The target is a winged helix-turn-helix transcriptional regulator from Candidatus Faecousia sp.

Target sequence: MTQSKFGVCPLFTFEKIISGKWMLPVLHRVEQNDGIRFGALLRCFPEITKATLTKQLRKLERVGFVSRTEREGYPRNVEYHLTAVGQEFLRVFSKVEDWCEIYLSDKAERQAKASSQQEGT

Starting antibody Fv, numbered sequentially along each chain: VH: EVQLQQSGAELVRPGALVKLSCKASGFTFDPYRAHWVKQRPEQGLEWIGWIINSYGKAIYDPRFRGKASITADTSSNTAYLQLSSLTSEDAAVYYCATTQRHLFGLLDYWGQGTTLTVSA VL: DIQMTQSPSSLFASLGGKVTITCKASQDISNMLAWFQHKPGKGPRLLIHYASTLEPGIPSRFSGSGSGRDYSFSISNLEPEDIATYYCLQYRVLRTFGGGTKLEIK

Predicted complex (target, then binder):
Amino acid sequence: MTQSKFGVCPLFTFEKIISGKWMLPVLHRVEQNDGIRFGALLRCFPEITKATLTKQLRKLERVGFVSRTEREGYPRNVEYHLTAVGQEFLRVFSKVEDWCEIYLSDKAERQAKASSQQEGT
Amino acid sequence: EVQLQQSGAELVRPGALVKLSCKASGFTFDPYRAHWVKQRPEQGLEWIGWIINSYGKAIYDPRFRGKASITADTSSNTAYLQLSSLTSEDAAVYYCATTQRHLFGLLDYWGQGTTLTVSA
Amino acid sequence: DIQMTQSPSSLFASLGGKVTITCKASQDISNMLAWFQHKPGKGPRLLIHYASTLEPGIPSRFSGSGSGRDYSFSISNLEPEDIATYYCLQYRVLRTFGGGTKLEIK
């Protein structure tokens, strides 16, 4: 992890964590189905490749949002679990999503009002 | 488990006002994201709006502004839909819906529906 | 406002067969599309979100695809329990349901 002159910037860390098309959708699916196996995750996302899903799961493990449990047997059974840190992150991000919903709603209203005023002028 | 219990059937006159309720159990109310959906007989589903209680704001489909008012009472885990100036076009089954998931909140859990009849 | 055009309005199909339902948005919705199953006397059931992501417990014979404005939903190996009305829902800007598709099995 890159450090700045003033230490690790919390906003820079957050930005890196949320980047990429698949990180949030995959984390969300693990929330929905604790103990989900790799094969089931892959089937949830028909457009994702095995390599991409593997990369996303490794990222989620590295940041501490999911944990990986390997069961005995053949074929190998790998299960993914949402951690307490991952749950806390999702609660924070749900507030960001709520803000975005309000922001987009207000923006649409402002744009509609501006268009009406321009036509009336 | 998340359960939504809606208020009972209503029979009202044209021009009246009605307030429907939706009580949630099995999760915390805050932040509560309650949706309301209308289904007219032999017709499809129409999204009315939702409340984002953490901001104290309801967001509506433009077709329901001035008709619908969505509120919530966090102390009782209850969301409300108020409909004003009722006409025959308002006669429908009304559903509330919510989510327990943190992200990509959709309409995971639904109430049983409340039938509203508007008679002359 | 985003308008959703769902086709067809009704379908008849055979057990074990396959059906496909389409939804077209009036503008790009960037895969922010869900599919619901609605049976009489019950609230709707969420099947798919983000165009193609199956909800927990939904069989893999249900599938969704598409992008931009054009989306499809398919059920393969039809079973009697699949008799229902199906709806798409866009959730990029507010929420808009499609008109619904009533599925009957002969």

Nothing here is measured experimentally; all structures and binding effects are computational predictions.

VH Pro31Ile replaces a CDR-H1 proline that only grazes target Asp98. Might this variant be expected to bind the target more poorly than the starting design?

Prediction: No; binding should be similar, so the starting design remains the reference, the best design so far. The isoleucine just brushes target Lys95, and probably buries too little of its nonpolar surface to matter.

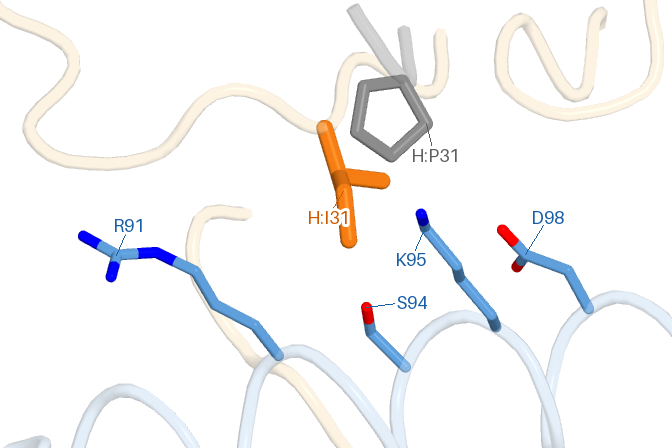
VH Pro31Ile is shown with the old side chain in gray, the new one in orange, and target Arg91, Ser94, Lys95 and Asp98 in blue. The close-ups each come from a single predicted structure, whose polar contacts are dashed; the text follows the consensus of the predictions, so the two can differ.

VH Pro31Asp/VL Thr53Val/VL Val93Phe alters three loops. VH Pro31 lies at the edge of target Asp98, VL Thr53 in CDR-L2 rests against target Cys44, and VL Val93 in CDR-L3 has no stable partner. Would you keep this variant or drop it?

Prediction: Keep it; predicted binding improves, and all three substitutions enter the reference. The aspartate forms a salt bridge with target Lys95, the valine contacts target Cys44 and Phe45, and the phenylalanine reaches target Leu104, Ser105 and Ala108. Covering this helical surface with a large ring may help offset the loss of two polar contacts elsewhere, but no single substitution can be given the credit.

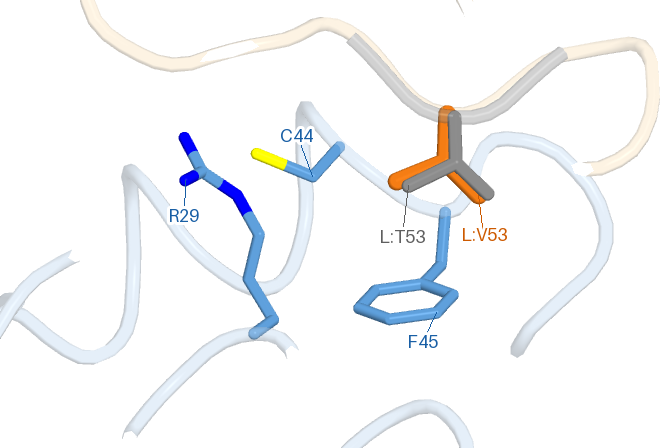
VL Thr53Val is shown with target Arg29, Cys44 and Phe45.

VH Leu103Pro changes a CDR-H3 leucine nestled among target Leu24, His28, Leu90 and Phe93. In which direction does binding move?

Prediction: Nowhere; computed binding stays about flat, and the reference keeps leucine. Proline retains the contacts with target His28 and Phe93 but gives up the two leucines. Its compact, nonpolar ring seems to be an adequate occupant of this largely hydrophobic patch.

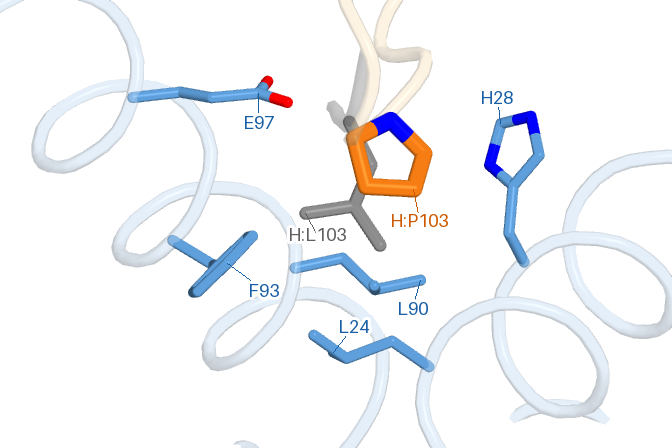
VH Leu103Pro is shown with target Leu24, His28, Leu90, Phe93 and Glu97.

VH Asp30Glu lengthens an acidic CDR-H1 side chain that makes no lasting contact with the target. Might this variant be expected to bind more poorly?

Prediction: No; similar binding is expected, and the reference is unchanged. The extra methylene lets glutamate form a salt bridge with target Arg91. The attraction may be cancelled by the cost of restraining flexible side chains and stripping water from their charges.

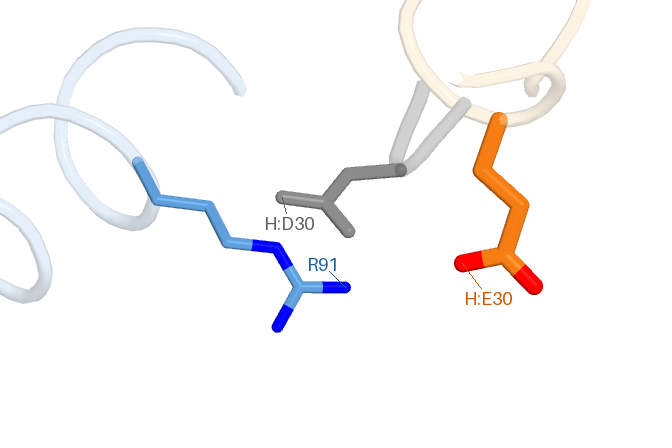
VH Asp30Glu is shown with target Arg91.

VL Leu54Phe puts an aromatic ring in CDR-L2, where the leucine only skims target Arg29 and Cys44. Would you keep this variant or drop it?

Prediction: Keep it; modelled binding improves, making this the new reference. Phenylalanine lies against target Cys44 and Pro46, while its backbone hydrogen-bonds to target Arg29 and to the backbone of Cys44. Nearby, VL Tyr50 gains contact with target Lys21. Aromatic rings pack well against proline, and this one plausibly settles the loop where its main chain can also engage.

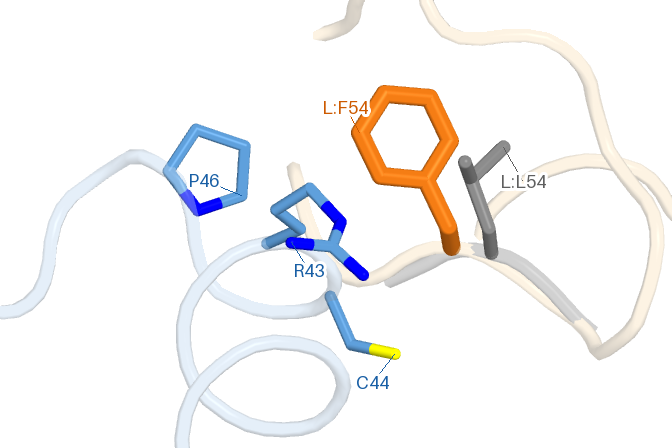
VL Leu54Phe is shown with target Arg43, Cys44 and Pro46.

VL Tyr50Pro replaces a CDR-L2 tyrosine that lies across target Lys21, Trp22 and Pro25. In which direction does binding move?

Prediction: Downward in the model, so the tyrosine stays. Proline makes only glancing contact with target Arg29, and VL Ser52 and VL Pro56 lose their packing against target Glu47 and Arg29, respectively. Removing the broad ring probably uncovers a useful patch, and proline's constrained backbone may disturb the rest of the loop.

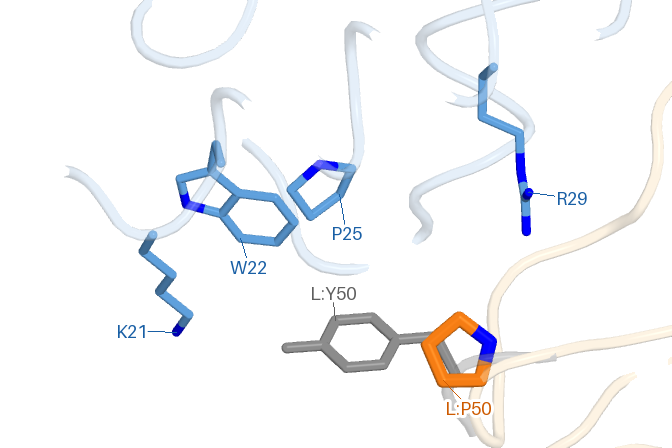
VL Tyr50Pro is shown with target Lys21, Trp22, Pro25 and Arg29.

VL Phe54Asp exchanges the residue that covers target Cys44 and Pro46, and whose backbone bonds to target Arg29 and Cys44, for a short acid. Might this variant be expected to bind more poorly?

Prediction: Yes, poorer binding is expected, and the reference keeps phenylalanine. Aspartate loses the packing and both hydrogen bonds, and it brushes target Arg29 without forming a salt bridge. Together with the leucine comparison, this suggests that the site rewards a broad nonpolar surface more than a complementary charge.

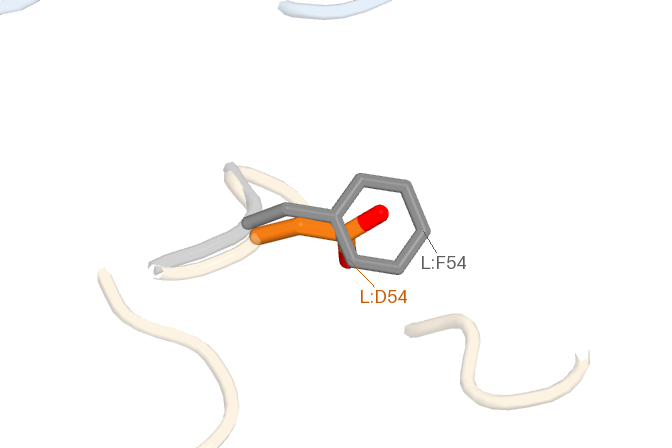
VL Phe54Asp is shown with the old binder overlaid on the new pose and no target residue within drawing distance.

VH Asp31Glu extends a CDR-H1 aspartate that, in the current reference, only just reaches target Lys95. Would you keep this variant or drop it?

Prediction: Either way; predicted binding hardly shifts, and aspartate is carried forward. Glutamate makes a salt bridge with target Lys95 but also approaches the negative charge of target Asp98, so attraction and repulsion may balance. As isoleucine is also neutral relative to proline, this position appears tolerant.

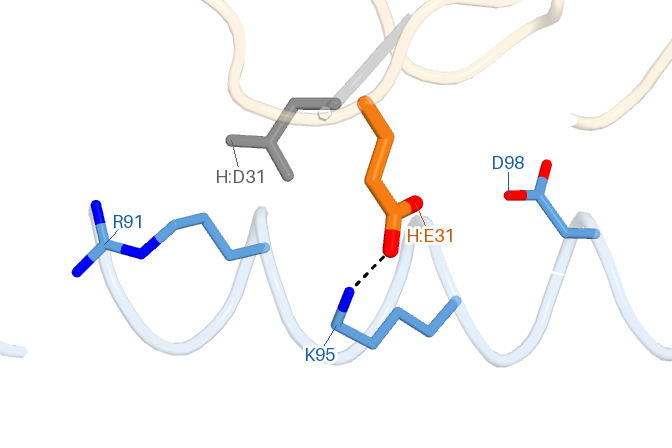
VH Asp31Glu is shown with target Arg91, Lys95 and Asp98.

VL Arg95Phe places an aromatic ring in CDR-L3, where the arginine forms a salt bridge with target Glu101. In which direction does binding move?

Prediction: Downward; computed binding weakens, and arginine is retained. Phenylalanine finds no consistent partner, and other packing is lost, including that of VH Leu103 against target Leu90. The likely reason is that a neutral ring cannot replace a positive charge opposite this carboxylate.

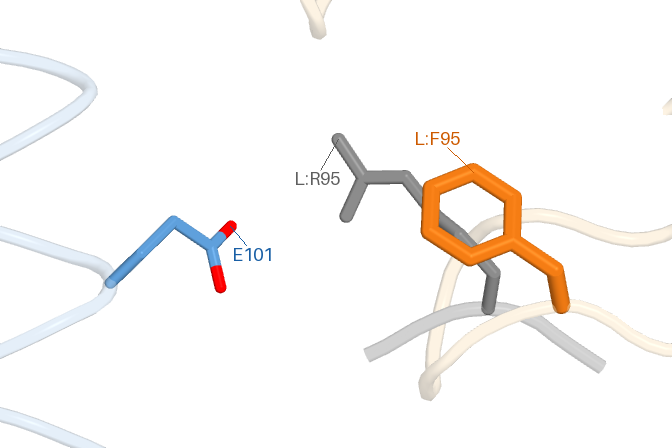
VL Arg95Phe is shown with target Glu101.

VH Ile52Arg introduces a positive charge in CDR-H2, where the isoleucine sits against target Asp98 and Ile102. Might this variant be expected to bind more poorly?

Prediction: Yes, weaker binding is expected, so isoleucine stays. Arginine gains a salt bridge with target Asp98 and a hydrogen bond to target Ser94, but gives up target Ile102, while VH Tyr55 loses target Trp99. The new polar contacts apparently do not repay the lost hydrophobic packing, perhaps because VH Arg33 already pairs with the same aspartate.

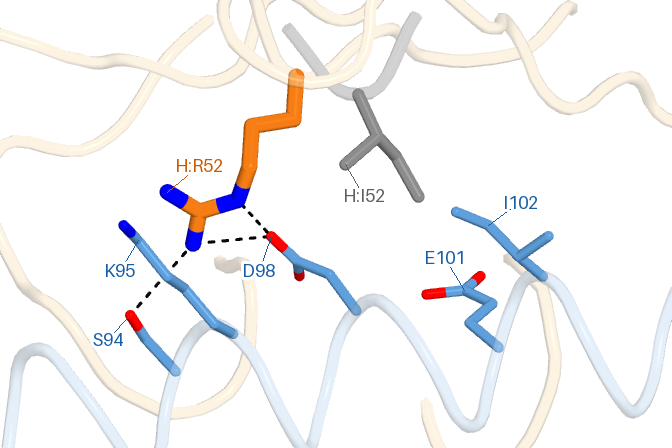
VH Ile52Arg is shown with target Ser94, Lys95, Asp98, Glu101 and Ile102.

VH Ser54Gln/VH Tyr55Ile/VL Pro56Glu changes CDR-H2 and CDR-L2 together. The serine grazes target Asp98, the tyrosine hydrogen-bonds to the backbone of target Lys95 and covers target Asp98, Trp99 and Ile102, and the proline rests on target Arg29 and Gln32. Would you keep this variant or drop it?

Prediction: Drop it; predicted binding suffers. The glutamine and glutamate hydrogen-bond to target Lys95 and Asn33, respectively, but the isoleucine reaches only target Ile102 and the proline's packing is gone. Trading fitted rings for surface hydrogen bonds is a plausible cause, although the three effects cannot be separated.

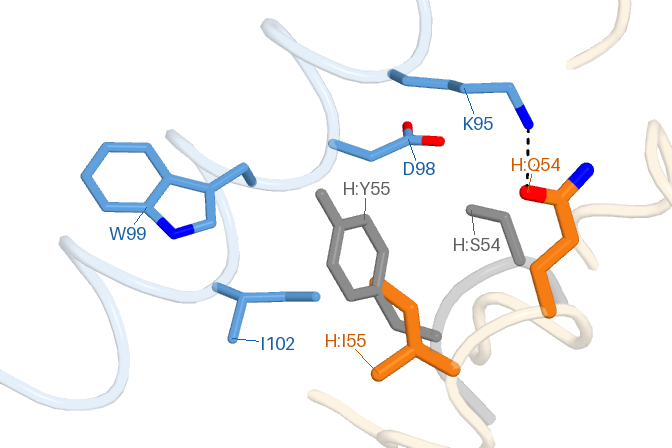
VH Ser54Gln/VH Tyr55Ile is shown with target Lys95, Asp98, Trp99 and Ile102.

VH Arg101Tyr replaces a CDR-H3 arginine that both leans on and hydrogen-bonds to target His28. In which direction does binding move?

Prediction: Upward in the model, and this variant becomes the reference. Tyrosine spreads over target His28, Glu31 and Gln32. In the same loop, VH His102 gains a hydrogen bond from its backbone to target Glu31, and VH Phe104 gains contact with target Leu24. A rigid ring may fit this helix face better than a flexible arginine and help position its neighbors.

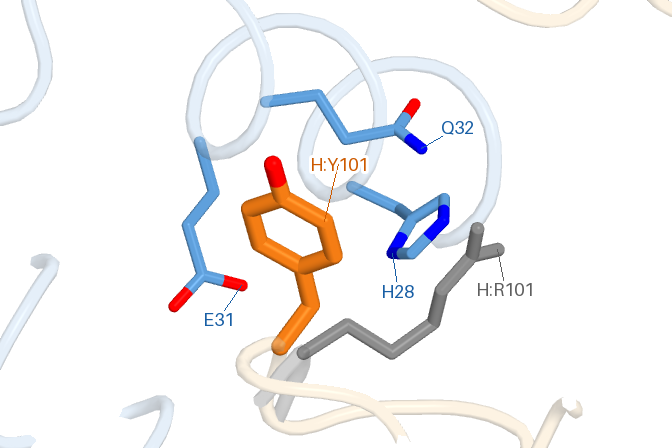
VH Arg101Tyr is shown with target His28, Glu31 and Gln32.

VH Leu103Gln puts a polar amide in CDR-H3, where the leucine now contacts target Leu24, Leu90 and Phe93. Might this variant be expected to bind more poorly?

Prediction: Yes, poorer binding is expected, and leucine remains. Glutamine leaves all three hydrophobic partners for target His28, and VH His102 loses both hydrogen bonds to target Glu31. Since proline is tolerated here in an earlier reference, nonpolar character and contact with target Phe93 seem to matter more than leucine's exact shape.

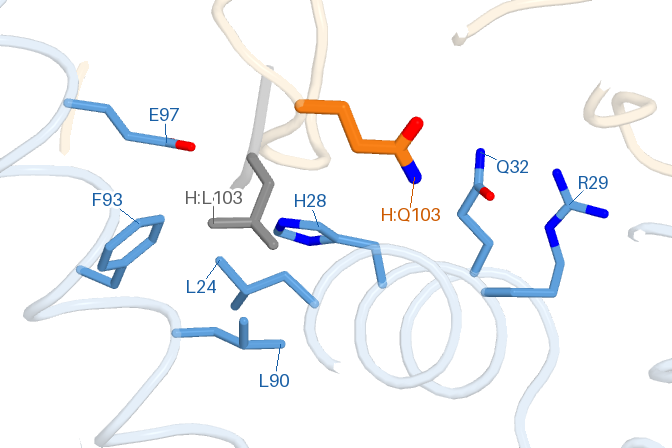
VH Leu103Gln is shown with target residues including Leu24, His28, Leu90 and Phe93.

VH Ile59His/VL Glu55Ser/VL Phe93Ser spans CDR-H2, CDR-L2 and CDR-L3. The isoleucine lies against target Glu101, Ile102 and Ser105, the glutamate hydrogen-bonds to target Gln32, and the phenylalanine covers target Leu104, Ser105 and Ala108. Would you keep this variant or drop it?

Prediction: Drop it; modelled binding suffers greatly. Histidine keeps only target Ser105, VL Ser55 merely skims target Arg29, and VL Ser93 has no stable contact. VH Tyr55 also loses much of its hold. Reduced packing along one target helix probably contributes, though the loss cannot be assigned to any one substitution.

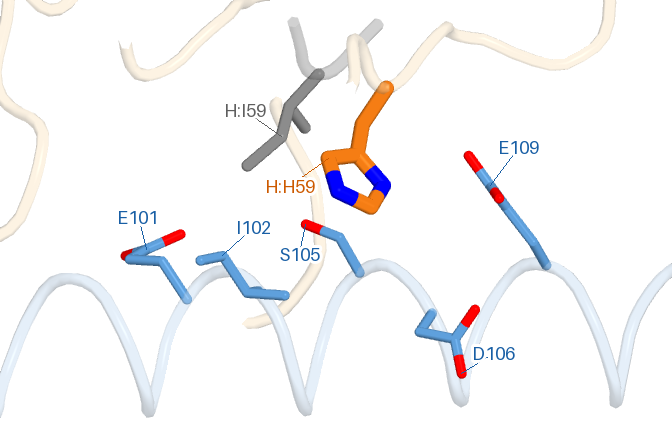
VH Ile59His is shown with target Glu101, Ile102, Ser105, Asp106 and Glu109.

VH His102Tyr/VL Val53Thr/VL Arg95Lys involves CDR-H3, CDR-L2 and CDR-L3. The histidine hydrogen-bonds to target Glu31 through both side chain and backbone, and contacts target Leu90, Arg91 and Ser94. The valine touches target Phe45, and the arginine pairs with target Glu101. In which direction does binding move?

Prediction: Sharply downward in the model, so the reference stands. Tyrosine keeps much of the packing but loses the side-chain bond to target Glu31, lysine scarcely reaches target Glu101, and threonine still meets target Phe45. VL Tyr50 also loses target Lys21 and Trp22. The polar contacts may need precise geometry that similar side chains cannot supply, but each substitution's share is unknown.

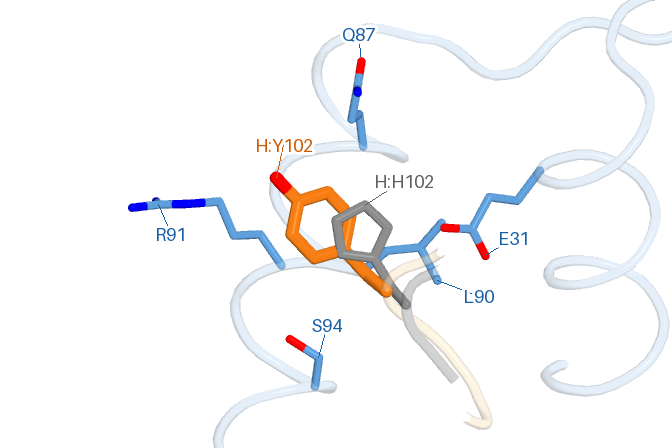
VH His102Tyr is shown with target Glu31, Gln87, Leu90, Arg91 and Ser94.

VH Tyr55Phe removes the hydroxyl from a CDR-H2 tyrosine that hydrogen-bonds to the backbone of target Lys95 and lies over target Lys95, Asp98, Trp99 and Ile102. Might this variant be expected to bind more poorly?

Prediction: No; binding should be similar, and the reference keeps tyrosine. Phenylalanine loses the hydrogen bond but preserves the packing, while VH Ser54 gains a hydrogen bond to target Asp98. The ring therefore appears more important than its hydroxyl.

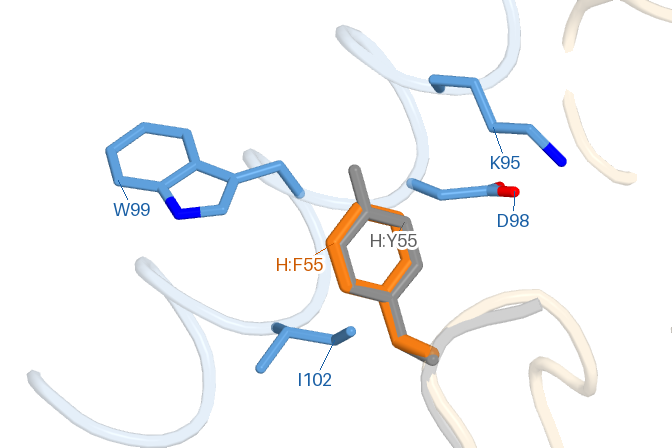
VH Tyr55Phe is shown with target Lys95, Asp98, Trp99 and Ile102.

The best design overall carries VH Pro31Asp/VH Arg101Tyr/VL Thr53Val/VL Leu54Phe/VL Val93Phe. It is predicted to bind far better than the starting design, and its interface is modelled with confidence.

Final sequence: VH: EVQLQQSGAELVRPGALVKLSCKASGFTFDDYRAHWVKQRPEQGLEWIGWIINSYGKAIYDPRFRGKASITADTSSNTAYLQLSSLTSEDAAVYYCATTQYHLFGLLDYWGQGTTLTVSA VL: DIQMTQSPSSLFASLGGKVTITCKASQDISNMLAWFQHKPGKGPRLLIHYASVFEPGIPSRFSGSGSGRDYSFSISNLEPEDIATYYCLQYRFLRTFGGGTKLEIK

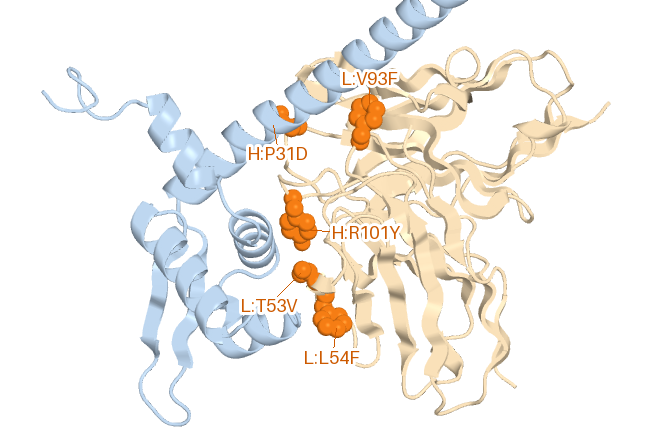
The whole final complex is shown with the target in pale blue, the binder in pale orange, and the side chains that differ from the start as orange spheres.

Against this target, the predictions favor aromatic and nonpolar packing supported by a few well-placed polar contacts. The clearest gains come from phenylalanine at VL 54, against target Cys44 and Pro46, and tyrosine at VH 101, across target His28, Glu31 and Gln32. They also favor keeping tyrosine at VL 50, isoleucine at VH 52, a nonpolar residue at VH 103 beside target Phe93, and arginine at VL 95 opposite target Glu101. Either tyrosine or phenylalanine serves at VH 55. VL Phe93, VH Ile59 and VH His102 look worth preserving, although their support comes only from combined substitutions.

The predictions argue against removing the CDR-L2 aromatic rings, putting polar or charged side chains where hydrophobic ones already fit, and giving up the salt bridge at VL 95. Extra salt bridges from VH 30 or VH 31 bring no clear predicted benefit, and new polar contacts are not favored when they come at the expense of packing.